Q: The target is an ArsC/Spx/MgsR family protein from an unclassified Enterococcus.

Target sequence, possibly a single domain: MLTVYSSQNCTSSIKTKRWLEKNNVDFIEKSIAPQSMKSKDIKLLLRMIEDGPSELLNIYYKNIYCEFINHLNINELKFFLNDKPYVIQTPILVDEFRIVTGYNEFELLRFLPKRIERFDLASI

Starting antibody Fv, numbered sequentially along each chain: VH: EVQLVESGGGLVKPGGSLKLSCTASGFTFSNNDMSWVRQTPEKRLEWVAFINYDGEFTYYPDTVKGRFTISRDNAENTLYLQMSSLKSEDTAIYYCAREDKANLDYWGLGTTLTVSS VL: DIQMTQSPSSLSASLGGRVTITCKASQDIFKFVAWYQHKPGKGPRLLIHYGSKQQPGIPSRFSGSGSGRDYSFSISNLEPEDVATYYCLQYFFQHSFGAGTKLELK

Co-folded model of the target and the binder:
Amino acid sequence: MLTVYSSQNCTSSIKTKRWLEKNNVDFIEKSIAPQSMKSKDIKLLLRMIEDGPSELLNIYYKNIYCEFINHLNINELKFFLNDKPYVIQTPILVDEFRIVTGYNEFELLRFLPKRIERFDLASI
Amino acid sequence: EVQLVESGGGLVKPGGSLKLSCTASGFTFSNNDMSWVRQTPEKRLEWVAFINYDGEFTYYPDTVKGRFTISRDNAENTLYLQMSSLKSEDTAIYYCAREDKANLDYWGLGTTLTVSS
Amino acid sequence: DIQMTQSPSSLSASLGGRVTITCKASQDIFKFVAWYQHKPGKGPRLLIHYGSKQQPGIPSRFSGSGSGRDYSFSISNLEPEDVATYYCLQYFFQHSFGAGTKLELK
């Protein structure tokens, strides 16, 4: 099941949700706000990223925090992101297999259901 | 050079309102998060408001939440603090501060708010 | 909420001497500590950031050190201009200031 982490008044989050709705992709929405992220959210995101927590950051803040944030333990990371939710690149789209940050239509294609029209072989 | 100039301080009665302004120069204002910090008569420093570089996120400690509103006009290089329902404990020198690399690297000279009957 | 316990509350020292001020955080703050000088009628002046890094234009006689929860700030070769109140700031989780240290010269 696709989960979309979004922030209030984020244009990219709005664009992403409208794209998903237009393409009939079901999703659960979770809000990113001060103190909104639980330990289970942090664990899920960490399992899906490849190069560390800095992948979750807006490029504007990545240059400040990249080296430091990649060495935080889970509890420290949770406190940091809950204190500074604005450093997170929203939206974050995650399912069992992949994670995408920000609005990127080419990456969003990866969430489309595979559409295979089957001919009923019994009817032939 | 970086300059931050606060204005709008004064004497206000309890329950009153006042708006502070901070004019920025010497840097690209829209590239930096900004904060208001106050110094109490007891010489304590208290962070009272935060706004990120594009104005989409604001944060307040519980002591001022609901009474203070931070805003910015990036076209005019100006930061604001609208204060309402003022209390005697809001008496302080209020500083505009720029955030760079997450710390408060430049501060203004401050503007004084006095709340008394 | 991270508390910063700053010591001492005041210092009196001789011209040319050395002083050390400490701040202890209630939890690890990963060197996200800044040190400020504050004089009456002026805004606070950033001296040291990220535990030990000097701000541009700050004399080398101002220094900072520490890790984990325990941080120190020192002034060597004290000058008359160093009479001020000094504050630590943690900026790892929100912003919390120490209570300040008033420095006076004998």

A: All the structures and binding effects here are computer predictions, not measurements.

Q: The first step is heavy N31S/Y53V with light F32R/F93V. What happens?

A: Predicted affinity falls sharply. In the starting design, heavy N31 in CDR-H1 makes a backbone hydrogen bond to target Y60, and heavy Y53 in CDR-H2 rests against target Y60 and Y61. Light F32 in CDR-L1 meets target Y65 and F68, while light F93 in CDR-L3 meets target F79 and D83. The variant cannot be placed reliably, so its contacts are unknown. Removing so many rings from an aromatic interface may be costly, but no single substitution can be blamed.

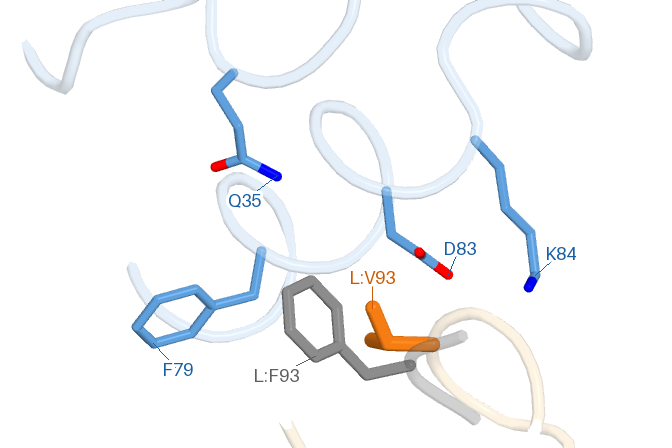
Light F93V laid onto the earlier pose near target Q35, F79, D83 and K84, with the old side chain gray, the new one orange and the target blue. These views use one predicted model apiece and draw its polar contacts as dashes; the discussion ignores those that don't recur across predictions.

Q: Back on the starting design, what about heavy Y53F/F57P with light F93D?

A: This scores far below the start, again without a trustworthy pose. Heavy F57, in CDR-H2, originally lies against target P85 and Y86, and proline could both shrink that contact and distort the loop. Aspartate at light 93 might be repelled by target D83, while heavy 53 loses only a hydroxyl. These remain possibilities, and the substitutions are dropped.

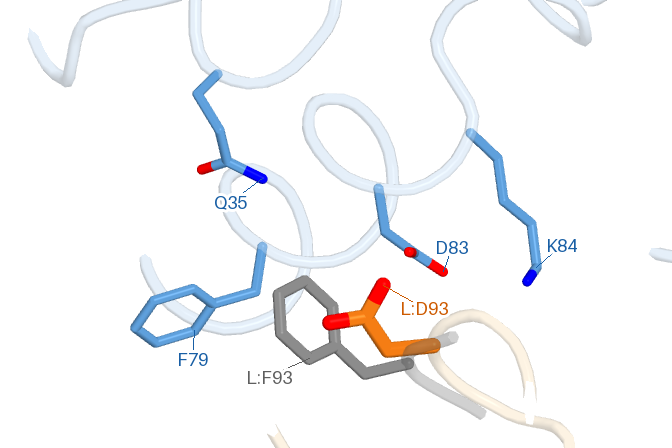
Light F93D laid onto the earlier pose, with target Q35, F79, D83 and K84.

Q: And heavy N31D/F50G?

A: The pair is predicted to impair binding severely. Heavy F50 in CDR-H2 sits against target Y86, and glycine leaves no side chain to do that job. Aspartate also adds a charge where heavy N31 bonded to target Y60. With no dependable pose, the effects cannot be separated, and the starting design stays.

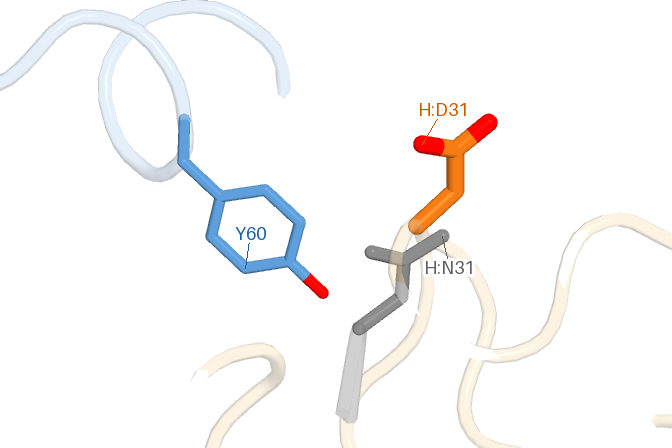
Heavy N31D beside target Y60.

Q: How does heavy N31L/F50W with light Q94K fare?

A: It scores about level with the start and is not kept. Heavy W50 still covers target Y86, but heavy L31 only grazes target Y60, and light K94 in CDR-L3 loses the glutamine's backbone hydrogen bond to target D83.

The pose shifts too. Heavy D33 reaches target Y60, heavy Y59 reaches target Y86, and light F92 forms a backbone hydrogen bond with target K84. Meanwhile heavy Y53, F57 and A102 lose their contacts with target Y61, P85 and Y65, respectively. The gains and losses seem to cancel.

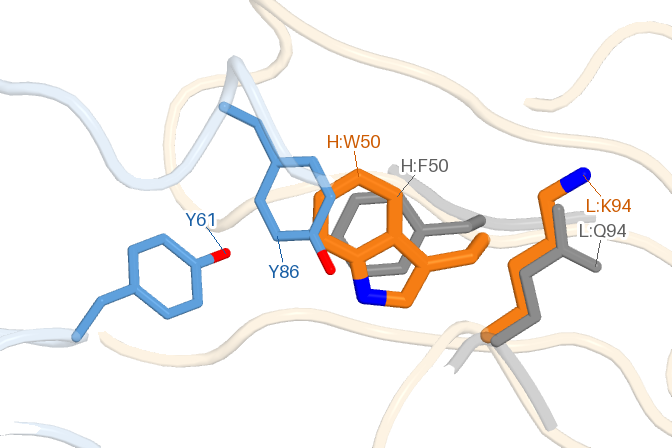
Heavy F50W and light Q94K with target Y61 and Y86, the old binder laid onto the new pose.

Q: What does heavy F57R do alone?

A: It is predicted to bind more weakly, so it is set aside. Arginine keeps contact with target Y86 and hydrogen-bonds to target S7, but gives up target P85. Elsewhere, heavy Y53, Y59 and K101 pick up target N58, Y86 and I64, respectively. Light Q94 loses its bond to target D83, and light D28 moves away from the like charge of target E76. The changes are mixed, but a plausible reading is that this spot prefers a broad ring to a flexible, charged chain.

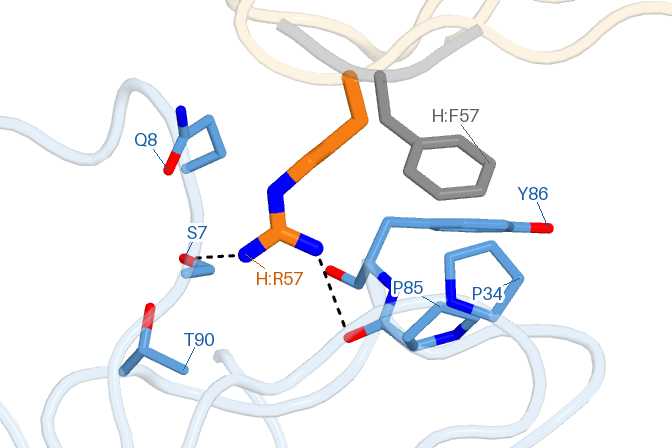
Heavy F57R among target S7, Q8, P34, P85, Y86 and T90.

Q: Next is heavy F57W with light Y91S. What is the result?

A: Predicted affinity rises, and this becomes the best design so far. Heavy W57 retains target P85 and Y86 and extends to the target's loop residues S7, I32 and A33, as suits a larger ring system. In CDR-L3, light Y91 only brushed target K84, whereas S91 makes a backbone hydrogen bond to it. Either substitution, or both, could account for the gain.

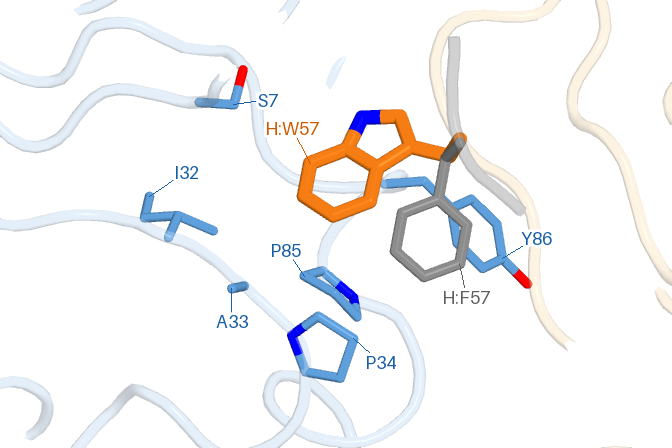
Heavy F57W among target S7, I32, A33, P34, P85 and Y86.

Q: What if light Q94S is added to that?

A: It is predicted to improve binding and is carried forward. The contacts do not readily explain why. The glutamine's backbone hydrogen bond to target D83 disappears, serine has no consistent partner, and light S91 loses its bond to target K84. The visible gain is in CDR-L1, where light F30 now meets target F79.

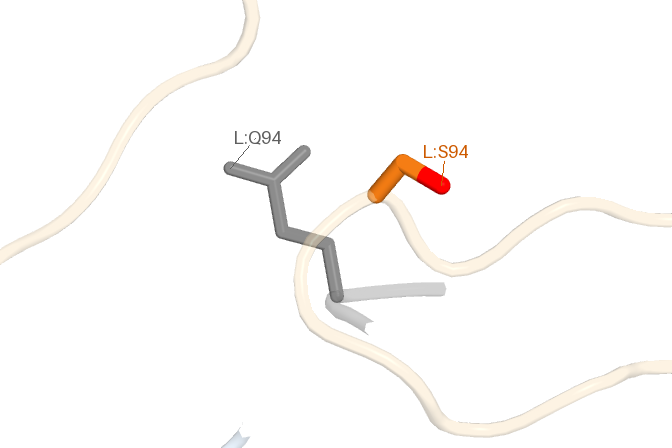
Light Q94S, the old binder laid onto the new pose, with no target residue near enough to draw.

Q: How about heavy Y59I/D100Y with light F93G?

A: The variant scores above the best design so far and replaces it. Light F93 had been lying against target P34 and D83, with a backbone hydrogen bond to D83. Glycine instead bonds through the backbone to target K84, and light S91 regains its own bond there. Glycine's flexibility may help the loop fit, and the ring at light 93 is evidently dispensable in this setting.

In CDR-H2, heavy I59 keeps the tyrosine's contact with target Y86 but not with P34. Heavy 100, in CDR-H3, has no lasting target contact before or after. Heavy W57 is against target A33 again, while light F30 leaves target F79. The credit belongs to the set as a whole.

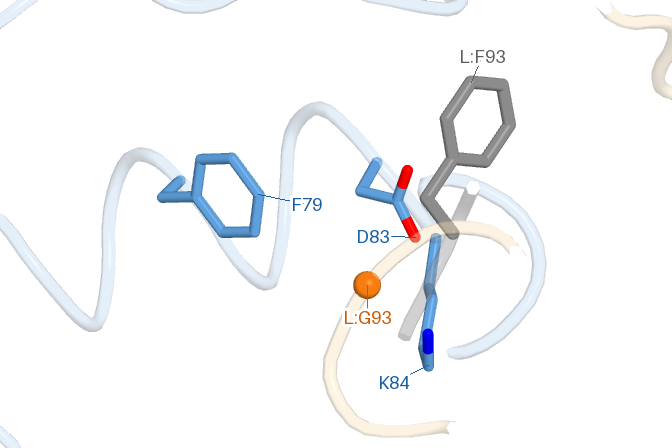
Light F93G with target F79, D83 and K84, the old binder laid onto the new pose.

Q: What comes of light F30W?

A: Predicted affinity is essentially unchanged, so phenylalanine stays. Both rings lie against target F68, L72 and E76, and tryptophan also reaches target H71. There appears to be room for it, but the added contact brings no clear benefit.

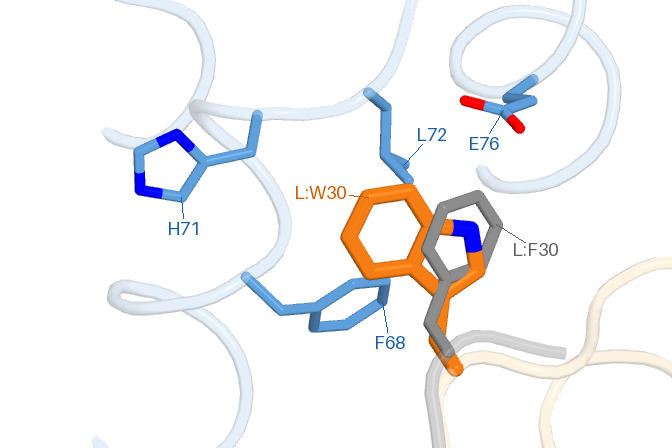
Light F30W with target F68, H71, L72 and E76.

Q: And heavy N31K/N52T together with light F30W/F32L?

A: This combination is predicted to bind more tightly, and all of it is kept. Heavy K31 preserves the backbone hydrogen bond to target Y60. In CDR-H2, heavy N52 scarcely reached target Y61, while T52 settles against target Y86. Light W30 again adds target H71 and now also hydrogen-bonds to target E76. Light L32 holds target F68 but lets go of Y65.

Since light F30W made little difference alone, the gain probably comes from the other substitutions or their interplay with it. The smaller leucine might, for example, let the tryptophan sit differently.

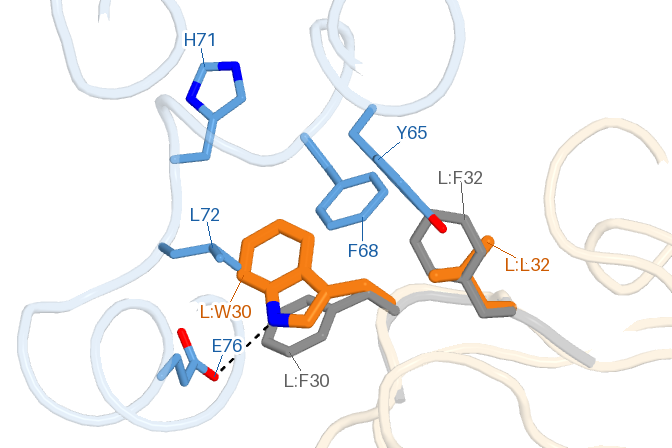
Light F30W and F32L with target Y65, F68, H71, L72 and E76.

Q: What does the model make of light F92Q?

A: The variant is far less likely to bind, by the model. Light F92, in CDR-L3, nestles among target F68, L72, F79 and F80 and makes a backbone hydrogen bond to target K84. Glutamine retains only the F68 contact. A polar amide seems a poor substitute for a ring in this hydrophobic cluster, and phenylalanine stays.

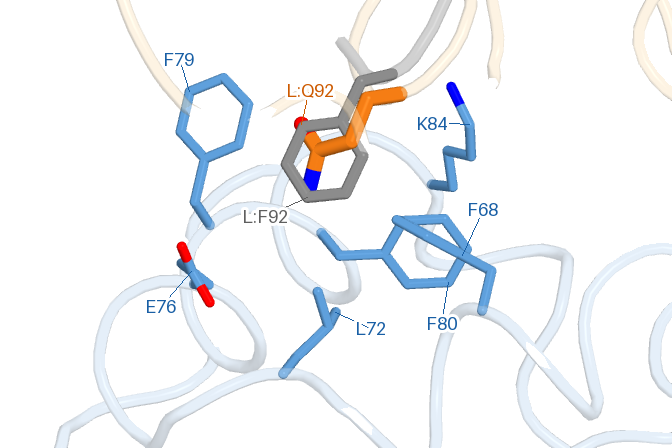
Light F92Q with target F68, L72, E76, F79, F80 and K84.

Q: What about heavy N32Q/K101Y?

A: It scores about the same as the best design so far and is not adopted. Heavy 32, in CDR-H1, only skims target Y60 as either amide. In CDR-H3, heavy Y101 leans on target I64, which lysine hardly reached. That contact may be too peripheral to matter much.

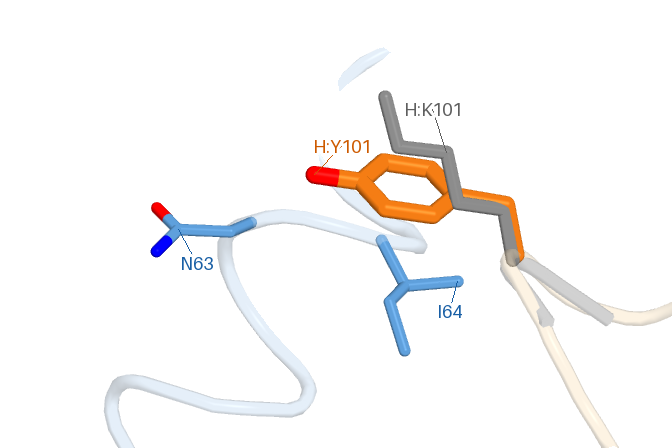
Heavy K101Y beside target N63 and I64.

Q: How does heavy Y53R with light F92W turn out?

A: Predicted affinity drops steeply, and both are discarded. Heavy R53 lies against target Y60 as tyrosine did, but heavy D33 no longer rests on target Y61. Light W92 keeps target F68, L72, F79 and F80 and adds E76, yet loses the backbone hydrogen bond to target K84. The bulkier ring may displace the loop, though the arginine could equally be responsible.

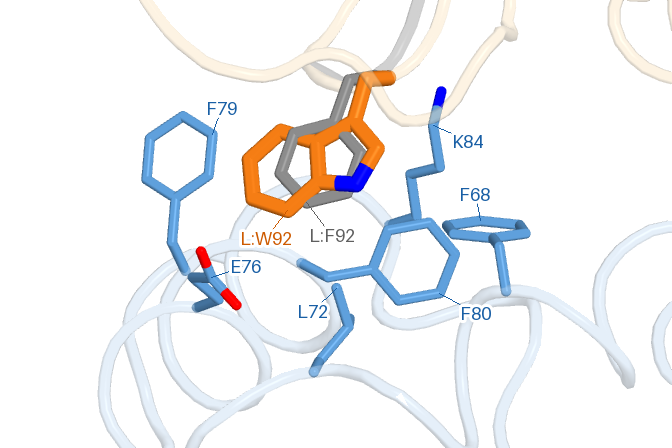
Light F92W with target F68, L72, E76, F79, F80 and K84.

Q: And light F92L on its own?

A: It is predicted to impair binding, though less than glutamine does, and is not kept. Leucine preserves the backbone hydrogen bond to target K84 and the contacts with target F68 and F80, but misses L72 and F79. Being hydrophobic apparently helps without replacing the reach of the phenyl ring.

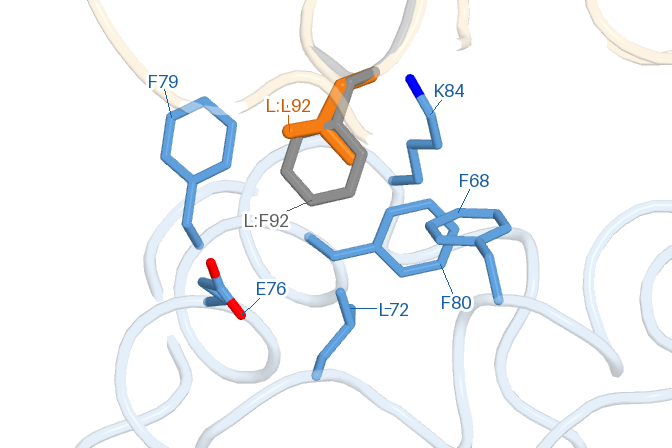
Light F92L with target F68, L72, E76, F79, F80 and K84.

Q: What happens with heavy F50K?

A: Predicted affinity holds roughly steady, so the best design so far stands. Lysine lies along target Y86, as phenylalanine did, and adds a hydrogen bond to it. Its long carbon chain can apparently stand in for the ring.

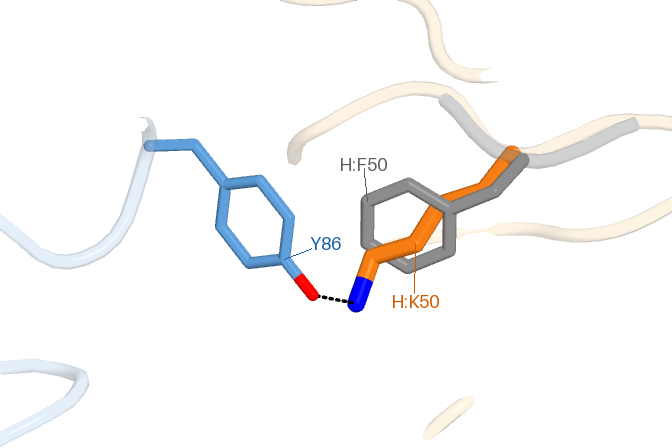
Heavy F50K beside target Y86.

Q: Which design is best overall?

A: The one from the tenth step, which scores far above the start and has a confidently modelled interface. It carries heavy N31K/N52T/F57W/Y59I/D100Y and light F30W/F32L/Y91S/F93G/Q94S. In this complex, light S94 does hydrogen-bond to target D83, and the framework residue light I2 meets target F79.

Its sequence is: VH: EVQLVESGGGLVKPGGSLKLSCTASGFTFSKNDMSWVRQTPEKRLEWVAFITYDGEWTIYPDTVKGRFTISRDNAENTLYLQMSSLKSEDTAIYYCAREYKANLDYWGLGTTLTVSS VL: DIQMTQSPSSLSASLGGRVTITCKASQDIWKLVAWYQHKPGKGPRLLIHYGSKQQPGIPSRFSGSGSGRDYSFSISNLEPEDVATYYCLQSFGSHSFGAGTKLELK

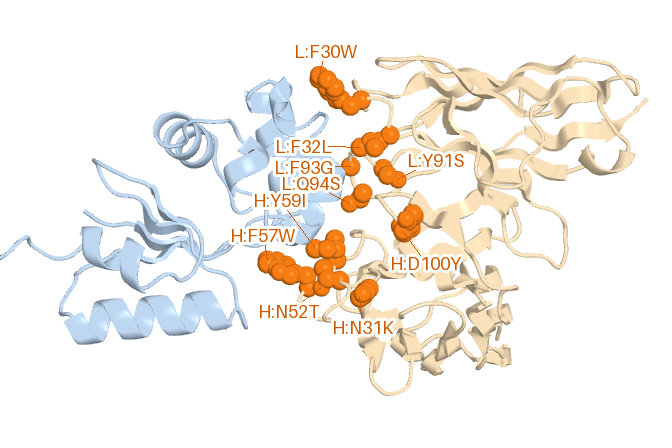
The whole final complex, with the target pale blue, the binder pale orange and the side chains that differ from the start as orange spheres.

Q: So what does this target want from a binder?

A: The predictions most clearly favor phenylalanine at light 92, set among target F68, L72, F79 and F80. Around it they favor small residues at light 91, 93 and 94, with backbone hydrogen bonds to target D83 and K84. Light 30 takes either phenylalanine or tryptophan, and leucine at light 32 is enough to meet target F68.

On the heavy chain, they favor a broad aromatic at 57 over target P85 and Y86, with T52 and I59 also against Y86. Heavy 50 appears to need a sizeable side chain, though not necessarily a ring. Heavy K31, D33 and Y53 hold the helical target residues Y60 and Y61, and heavy A102 meets target Y65.

The predictions argue against glutamine or leucine at light 92 and arginine at heavy 57. Replacing heavy Y53, glycine at heavy 50, proline at heavy 57, aspartate at light 93 and tryptophan at light 92 also deserve caution, although each appears only alongside other substitutions. Extra contact at the edges, as with target H71 or I64, is not by itself predicted to strengthen binding.